Interviewer: This site on a bacterial DUF5615 domain-containing protein mixes greasy side chains with charged ones across helices, strands and loops. How does a nanobody cover the former while satisfying the polar groups it takes out of water?

The target: MIFWVDAQLPPNLADWLRRTFKVEAYALRELGLHDADDLEIFKRAQQEGIVLISKDSDFVELLLRQQPPPQLLWVTCGNTTNQRLEELFDEVFTQALQLLVEGHVVVELADKS

The starting nanobody: EVQLVESGGGVVQPGGSLRLSCAASGFTISIYTMHWVRQAPGKGPEWVSSISSLGGRTLYADSVKGRFTISRDNSKNTLYLQMNSLRPEDTALYYCARTLLYRITPDGPRPPYDYSSQGTLVTVSS

Structure prediction before any mutation:
Amino acid sequence: MIFWVDAQLPPNLADWLRRTFKVEAYALRELGLHDADDLEIFKRAQQEGIVLISKDSDFVELLLRQQPPPQLLWVTCGNTTNQRLEELFDEVFTQALQLLVEGHVVVELADKS
Amino acid sequence: EVQLVESGGGVVQPGGSLRLSCAASGFTISIYTMHWVRQAPGKGPEWVSSISSLGGRTLYADSVKGRFTISRDNSKNTLYLQMNSLRPEDTALYYCARTLLYRITPDGPRPPYDYSSQGTLVTVSS
Repeated sequence: MIFWVDAQLPPNLADWLRRTFKVEAYALRELGLHDADDLEIFKRAQQEGIVLISKDSDFVELLLRQQPPPQLLWVTCGNTTNQRLEELFDEVFTQALQLLVEGHVVVELADKS
Repeated sequence: EVQLVESGGGVVQPGGSLRLSCAASGFTISIYTMHWVRQAPGKGPEWVSSISSLGGRTLYADSVKGRFTISRDNSKNTLYLQMNSLRPEDTALYYCARTLLYRITPDGPRPPYDYSSQGTLVTVSS
């Protein structure tokens, strides 16, 4: 399972996921995709074992039309600090990882309402 | 128009078997977690089984574990429940349901089905 971190998320998030959760992860910049639009990113991610991490609801719509792969970790916590985002992931990413390993296509990470 | 239509219900003797089908139209089930739920006469809904969108995870209520098998065929847009060793307490209206996404918050997960079918009756009696 390989995580691709969308450009709207902090660029160091991929490295933090690798160090903290021991998962394989890349920022889109590391893949040569930092200037790519959502459709191009989605098409490149259409491989077994790829999980997109993004704030963008457009990836949910792309999955409905074009089917998995990839899987999506959808972050809906709004505008927040990089510190708060890392705190959220620290609290819930292990549960999210379990659901993705179980084969769920879309897992939404939300902050407290 | 979104529809989920069940078939395969009926009357069966204790120890018998039935296979339920749930055919989807107006949407593709491949992105959805699919569920079987039953409602016995005079009782509330009881979750029976779930299968993840890619089919890698199946879950069962303790009351049916080892007797019921959930499966899906995404190419036929259809969900199945194989029910073996049926008992009188399995008598219920059985319906299927879908879930698009699992939302996780620090306060816990959110429930549940964003669409469910009308149901098919299963009666287990001697």

Designer: We can compare variants, each against the current lead. All structures and effects here come from computation, not experiment. Numbering runs sequentially along each chain, without an antibody scheme.

Interviewer: Is L101I with R103N expected to enhance or reduce affinity?

Designer: To enhance it greatly, and this becomes the current lead. The start has no reliably predicted pose. Now I101 rests against target W74, V106 and E108, while N103 hydrogen-bonds to E108. The two mutations arrive together, so neither can claim the credit.

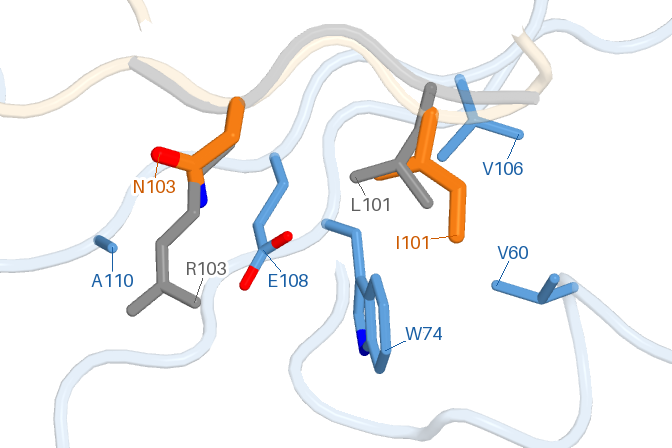
L101I and R103N, with old side chains gray, new ones orange, and target V60, W74, V106, E108 and A110 blue. Here and below, any dashes link polar atoms that lie close in one sampled model; the text counts only contacts that most of the models share.

Interviewer: Would ordering I101F with T105Y give me a better binder?

Designer: No, a far worse one is predicted. I101 lies against target W74, V106 and E108, and T105 against target A110, but with both replaced no convincing pose emerges. One or both rings may be too bulky.

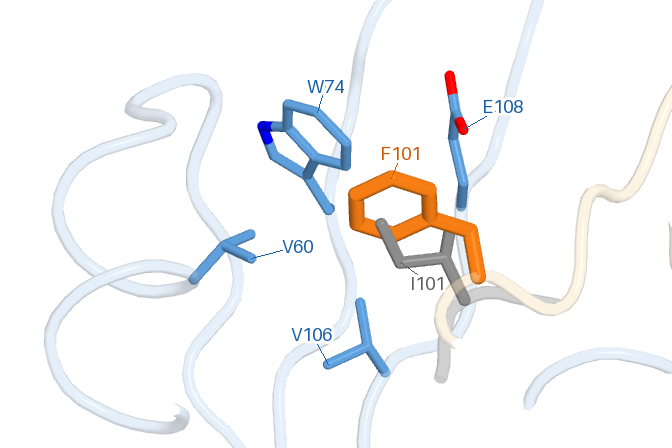
I101F beside target V60, W74, V106 and E108.

Interviewer: How does S53A with N103R affect recognition of the target?

Designer: Predicted recognition improves, making this the current lead. The restored arginine replaces a hydrogen bond with a salt bridge to target E108 and reaches A110, though binder I101 loses contact with E108. Position 53 only grazes target G103 and V105 either way. Charge pairing plausibly helps, but its share isn't isolated.

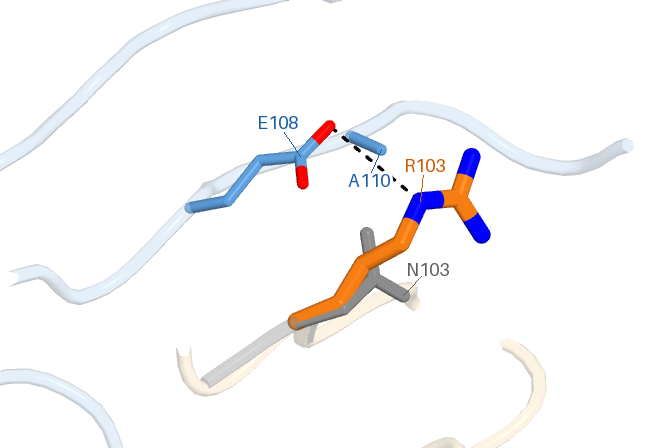
N103R beside target E108 and A110.

Interviewer: Any binding penalty from I31Y with S52W?

Designer: Yes, a large predicted penalty. I31 nestles against target L63, L64 and P68, whereas Y31 finds no stable partner. W52 trades serine's hydrogen bond to the target's E102 backbone for one to G103 and spreads onto P68, P69 and Q71. The binder shifts, gaining bonds to target E102 elsewhere but losing those to Q67 and H104.

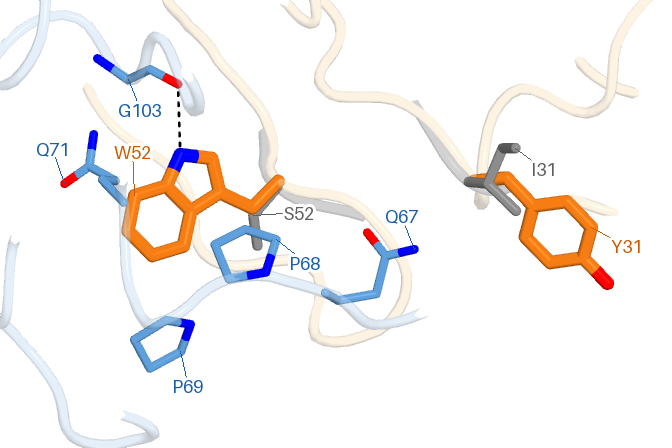
S52W and I31Y near target Q67, P68, P69, Q71 and G103, with the old binder overlaid on the new pose.

Interviewer: Assume A53N is introduced. Is binding predicted to drop?

Designer: Yes, sharply. Asparagine presses on target V105, which alanine only brushes, but its neighbours pay: S52 loses its bond to the target's E102 backbone, and L54 leaves target P68 and Q71. The larger side chain probably displaces this loop.

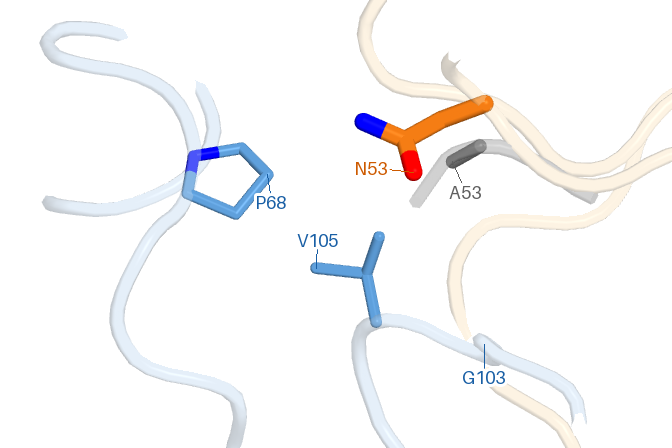
A53N beside target P68, G103 and V105.

Interviewer: Should I expect A53L to enhance or reduce affinity?

Designer: Expect a large reduction. Alanine sits lightly by target G103 and V105, and with leucine there is no dependable pose. Since polar and greasy replacements both suffer, size looks like the problem.

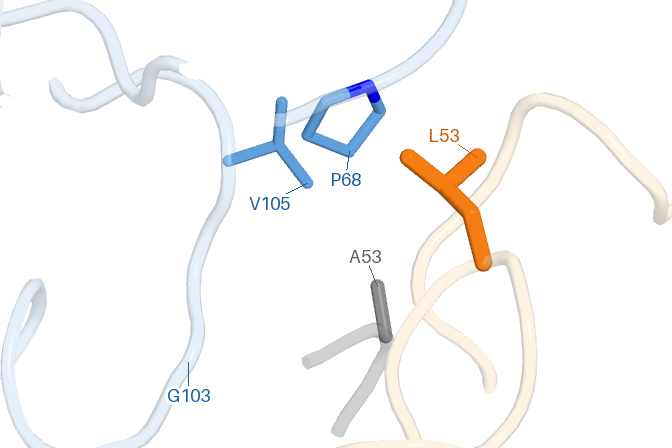
A53L beside target P68, G103 and V105.

Interviewer: Would Y32V with Y102R give me a better binder?

Designer: No, a worse one, by prediction. V32 loses tyrosine's faint touch on target L64. R102 keeps the contacts with target L99 and H104 and the backbone bonds to V106 and E108, but binder I104 slips off L99. Either mutation could be responsible.

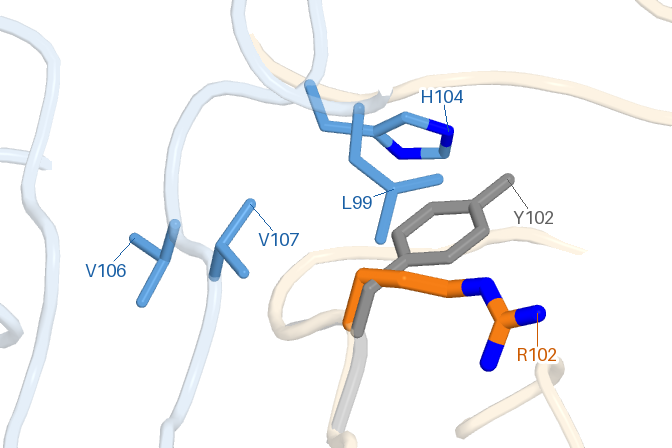
Y102R beside target L99, H104, V106 and V107.

Interviewer: Help me understand what A53W with L100F does to recognition.

Designer: Modelled recognition suffers. L100 touches target L64, while F100 adds L63, V105, V106 and a backbone bond. W53 reaches target P68 and P69. Yet binder S52 loses target E102 and G103, and binder L54 loses P68. The added packing apparently cannot repay disturbing that loop.

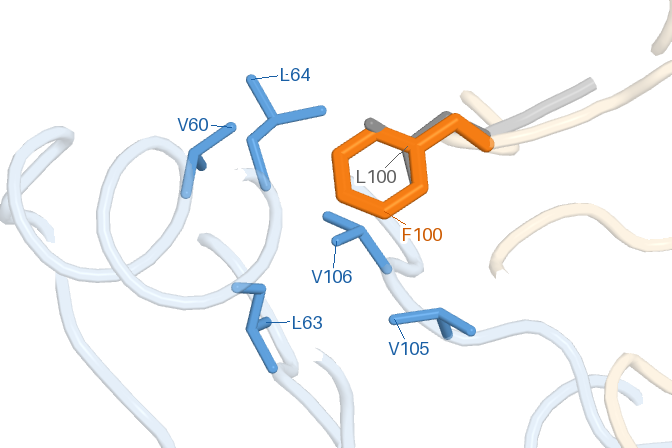
L100F beside target V60, L63, L64, V105 and V106.

Interviewer: Does I31H carry any binding penalty?

Designer: Yes, a heavy one is computed. Histidine hydrogen-bonds to target Q67 and keeps P68, but gives up isoleucine's contacts with L63 and L64. Binder S30 and L54 also lose hydrogen bonds. Those target leucines seem to prefer an aliphatic partner to a polar ring.

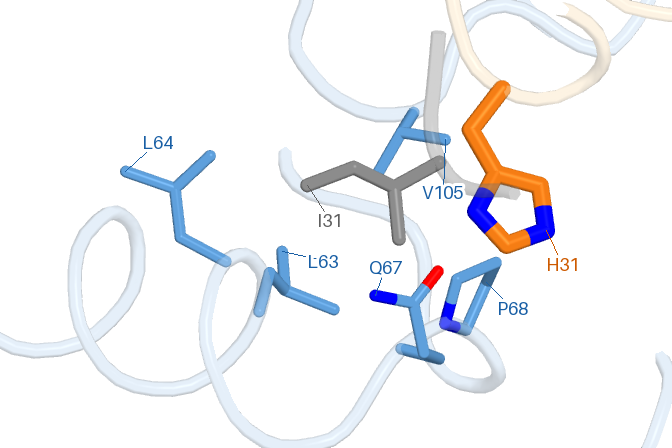
I31H beside target L63, L64, Q67, P68 and V105.

Interviewer: Suppose I101V and R110Y go in. Is binding predicted to drop?

Designer: No, it's predicted to stay about level, and the current lead stands. Valine, branched next to the backbone like isoleucine, keeps target W74 and V106 and adds E108. Neither residue at binder position 110 holds a lasting contact.

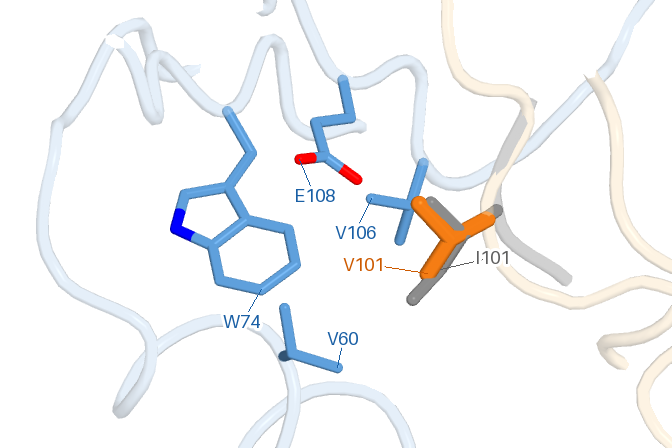
I101V beside target V60, W74, V106 and E108.

Interviewer: Is I31A with A53V expected to raise or lower affinity?

Designer: To lower it greatly, leaving no trustworthy pose. Alanine removes most of the side chain that covers target L63, L64 and P68, while valine adds bulk beside G103 and V105. Either could unseat the binder.

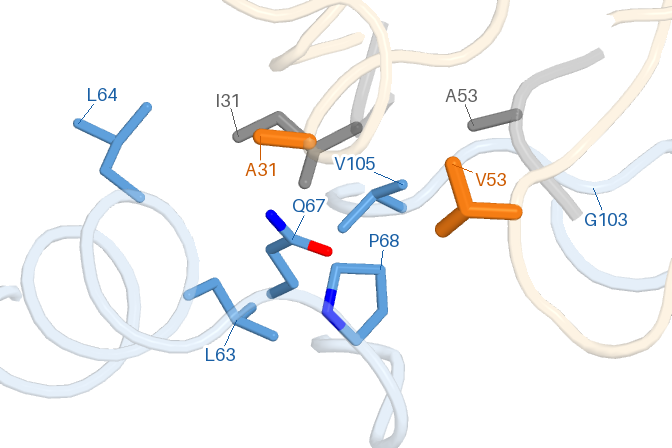
I31A and A53V near target L63, L64, P68, G103 and V105.

Interviewer: Would ordering P112L get me a better binder?

Designer: Yes, a far better one is predicted, and it becomes the current lead. Proline makes no persistent contact, and leucine only skims target E108. Binder T105 gains target K112 and S113, while binder P106 releases K112. These contacts hardly explain so large a gain. Perhaps removing proline's backbone constraint lets the loop settle.

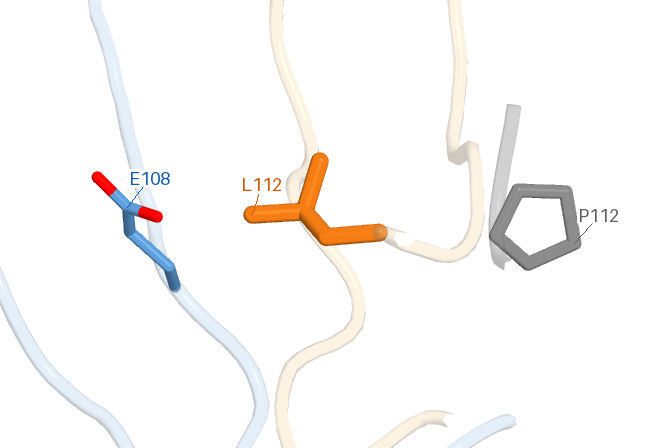
P112L beside target E108.

Interviewer: What does Y32T do to recognition?

Designer: Predicted recognition suffers badly. Tyrosine merely brushes target L64, and threonine has no firm contact, but binder L100 also loses target V105 and V106, backbone bond included. The ring may brace the neighbouring loop.

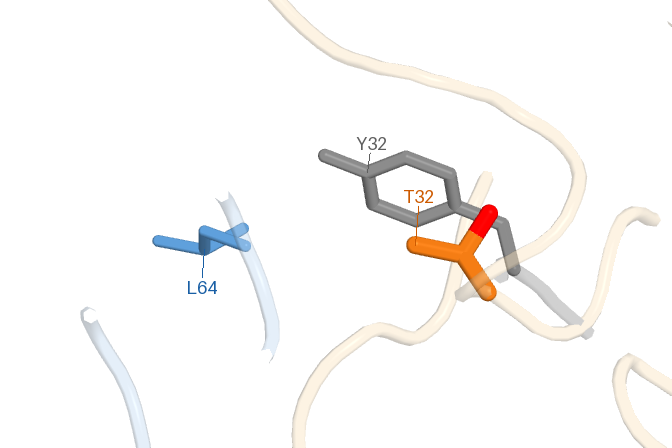
Y32T beside target L64.

Interviewer: Any penalty from S30Y with I101V?

Designer: None predicted, and no bonus either, so neither is kept. Y30 exchanges serine's hydrogen bond to target Q67 for packing against Q67 and P68. V101 retains target V106 but loses W74. The effects may be small or may cancel.

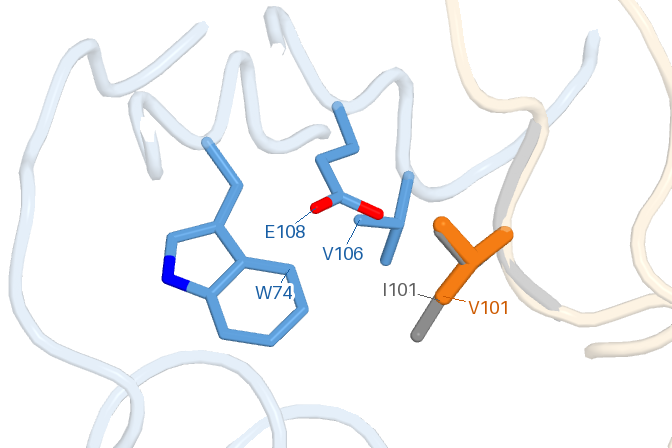
I101V beside target W74, V106 and E108.

Interviewer: Assume I101H and G108Y are introduced. Does predicted binding drop?

Designer: Yes, steeply. H101 gains a hydrogen bond to target E108 but leaves W74. Y108 loses glycine's slight touch on target Q95, and binder T105 lets go of target K112 and S113. Polarity at 101 or lost glycine flexibility could each be costly.

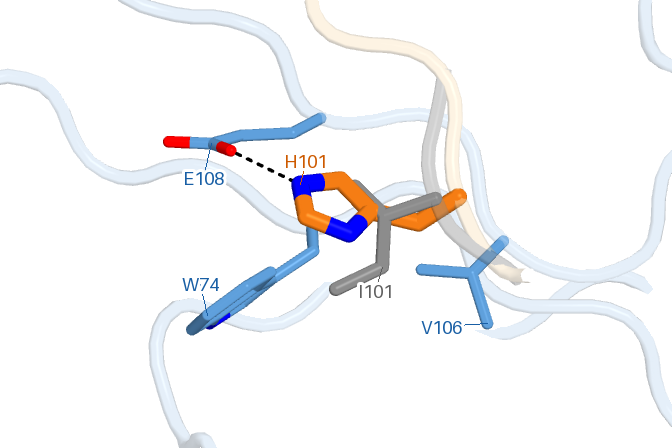
I101H beside target W74, V106 and E108.

Interviewer: Is T33N expected to strengthen or weaken binding?

Designer: To weaken it greatly. Both residues touch and hydrogen-bond to target H104, so that contact doesn't explain it. Binder L100, however, loses target V105 and V106, including the backbone bond, which suggests that threonine's shape supports it.

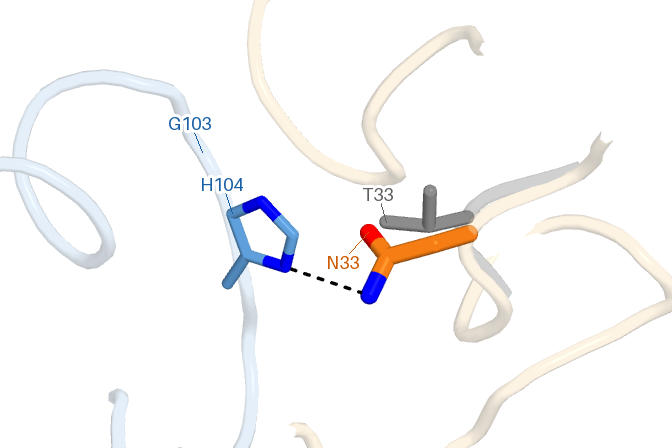
T33N beside target G103 and H104.

Interviewer: Would T33Y with L100I be a better binder to order?

Designer: No, it's predicted to be far worse, with no credible pose. In the current lead, T33 bonds to target H104, and L100 fits against target L64, V105 and V106. A large ring or altered branching might spoil that fit.

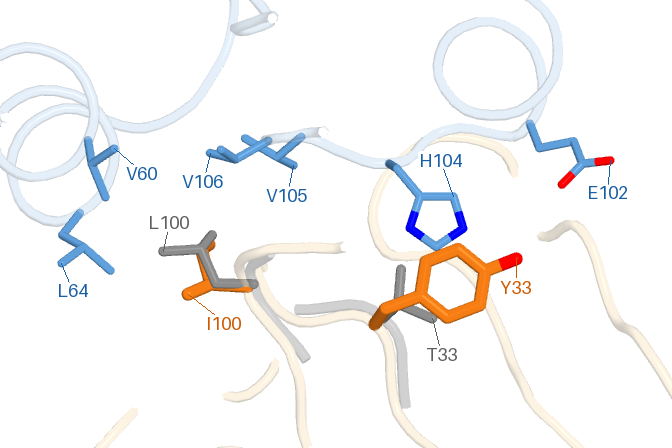
L100I and T33Y near target L64, H104, V105 and V106.

Interviewer: How is recognition affected by R103E?

Designer: It suffers in the prediction. Arginine forms a salt bridge with target E108 and lies against A110, whereas glutamate puts negative charge beside E108. Binder P106 also loses target D111. This single mutation supports the idea that charge pairing matters here.

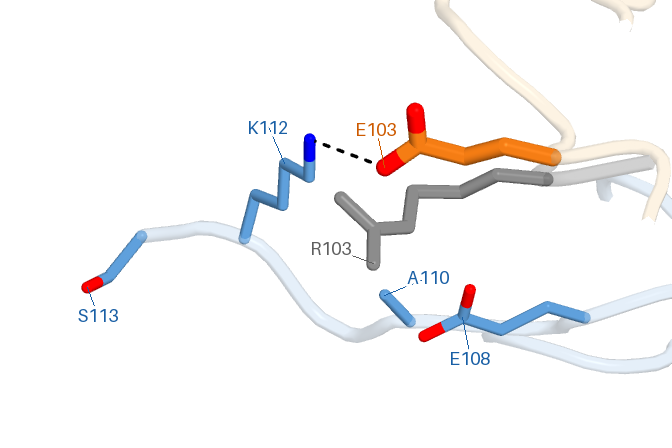
R103E beside target E108, A110, K112 and S113.

Interviewer: Any binding penalty from R110T with L112R?

Designer: Yes, a penalty is predicted. The light touches of R110 on target S113 and L112 on target E108 disappear. Binder D107 gains a salt bridge to target K112, but binder T105 leaves that lysine, and L100 loses target V105 and its backbone bond to V106. The loop seems to rearrange unfavourably.

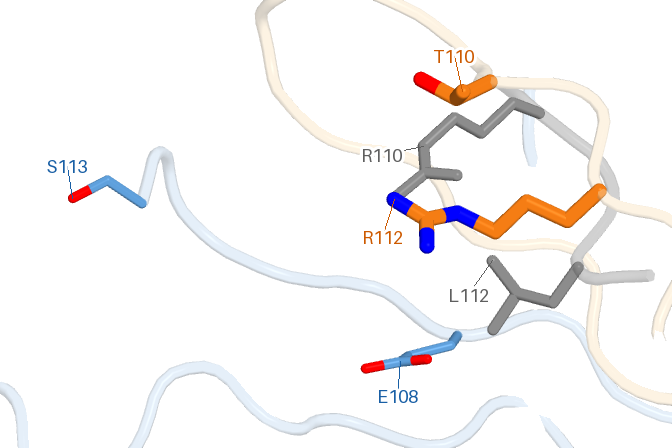
L112R and R110T beside target E108 and S113.

Interviewer: Which design ranks highest overall?

Designer: The one carrying S53A, L101I and P112L, with R103 as at the start. It has a confidently modelled interface and is predicted to bind far better than the starting nanobody.

Its sequence: EVQLVESGGGVVQPGGSLRLSCAASGFTISIYTMHWVRQAPGKGPEWVSSISALGGRTLYADSVKGRFTISRDNSKNTLYLQMNSLRPEDTALYYCARTLIYRITPDGPRPLYDYSSQGTLVTVSS

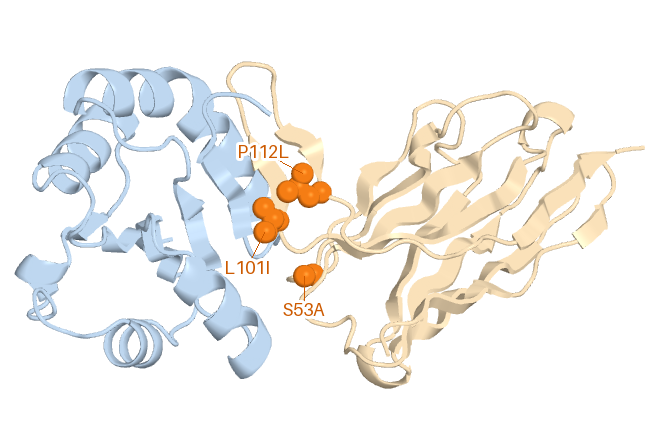
The final complex, target pale blue and binder pale orange, with side chains that differ from the start as orange spheres.

Interviewer: So what does this target want from a binder?

Designer: The predictions favor a loop that pairs its backbone with the target's V106 to A110 strand, through binder L100, Y102 and I104, with I104 also covering the helix around target V92 to L99. Along that loop they favor isoleucine or valine at 101, arginine at 103 opposite target E108, and leucine over proline at 112.

Elsewhere they favor aliphatic I31 against target L63 and P68, T33 at target H104, and small residues at 52 and 53, which seem to let L54 settle against the target. Y32 is worth keeping despite its minimal contact. They disfavor bulk at 53, a polar ring at 31, negative charge at 103, and new contacts bought at the cost of existing backbone hydrogen bonds.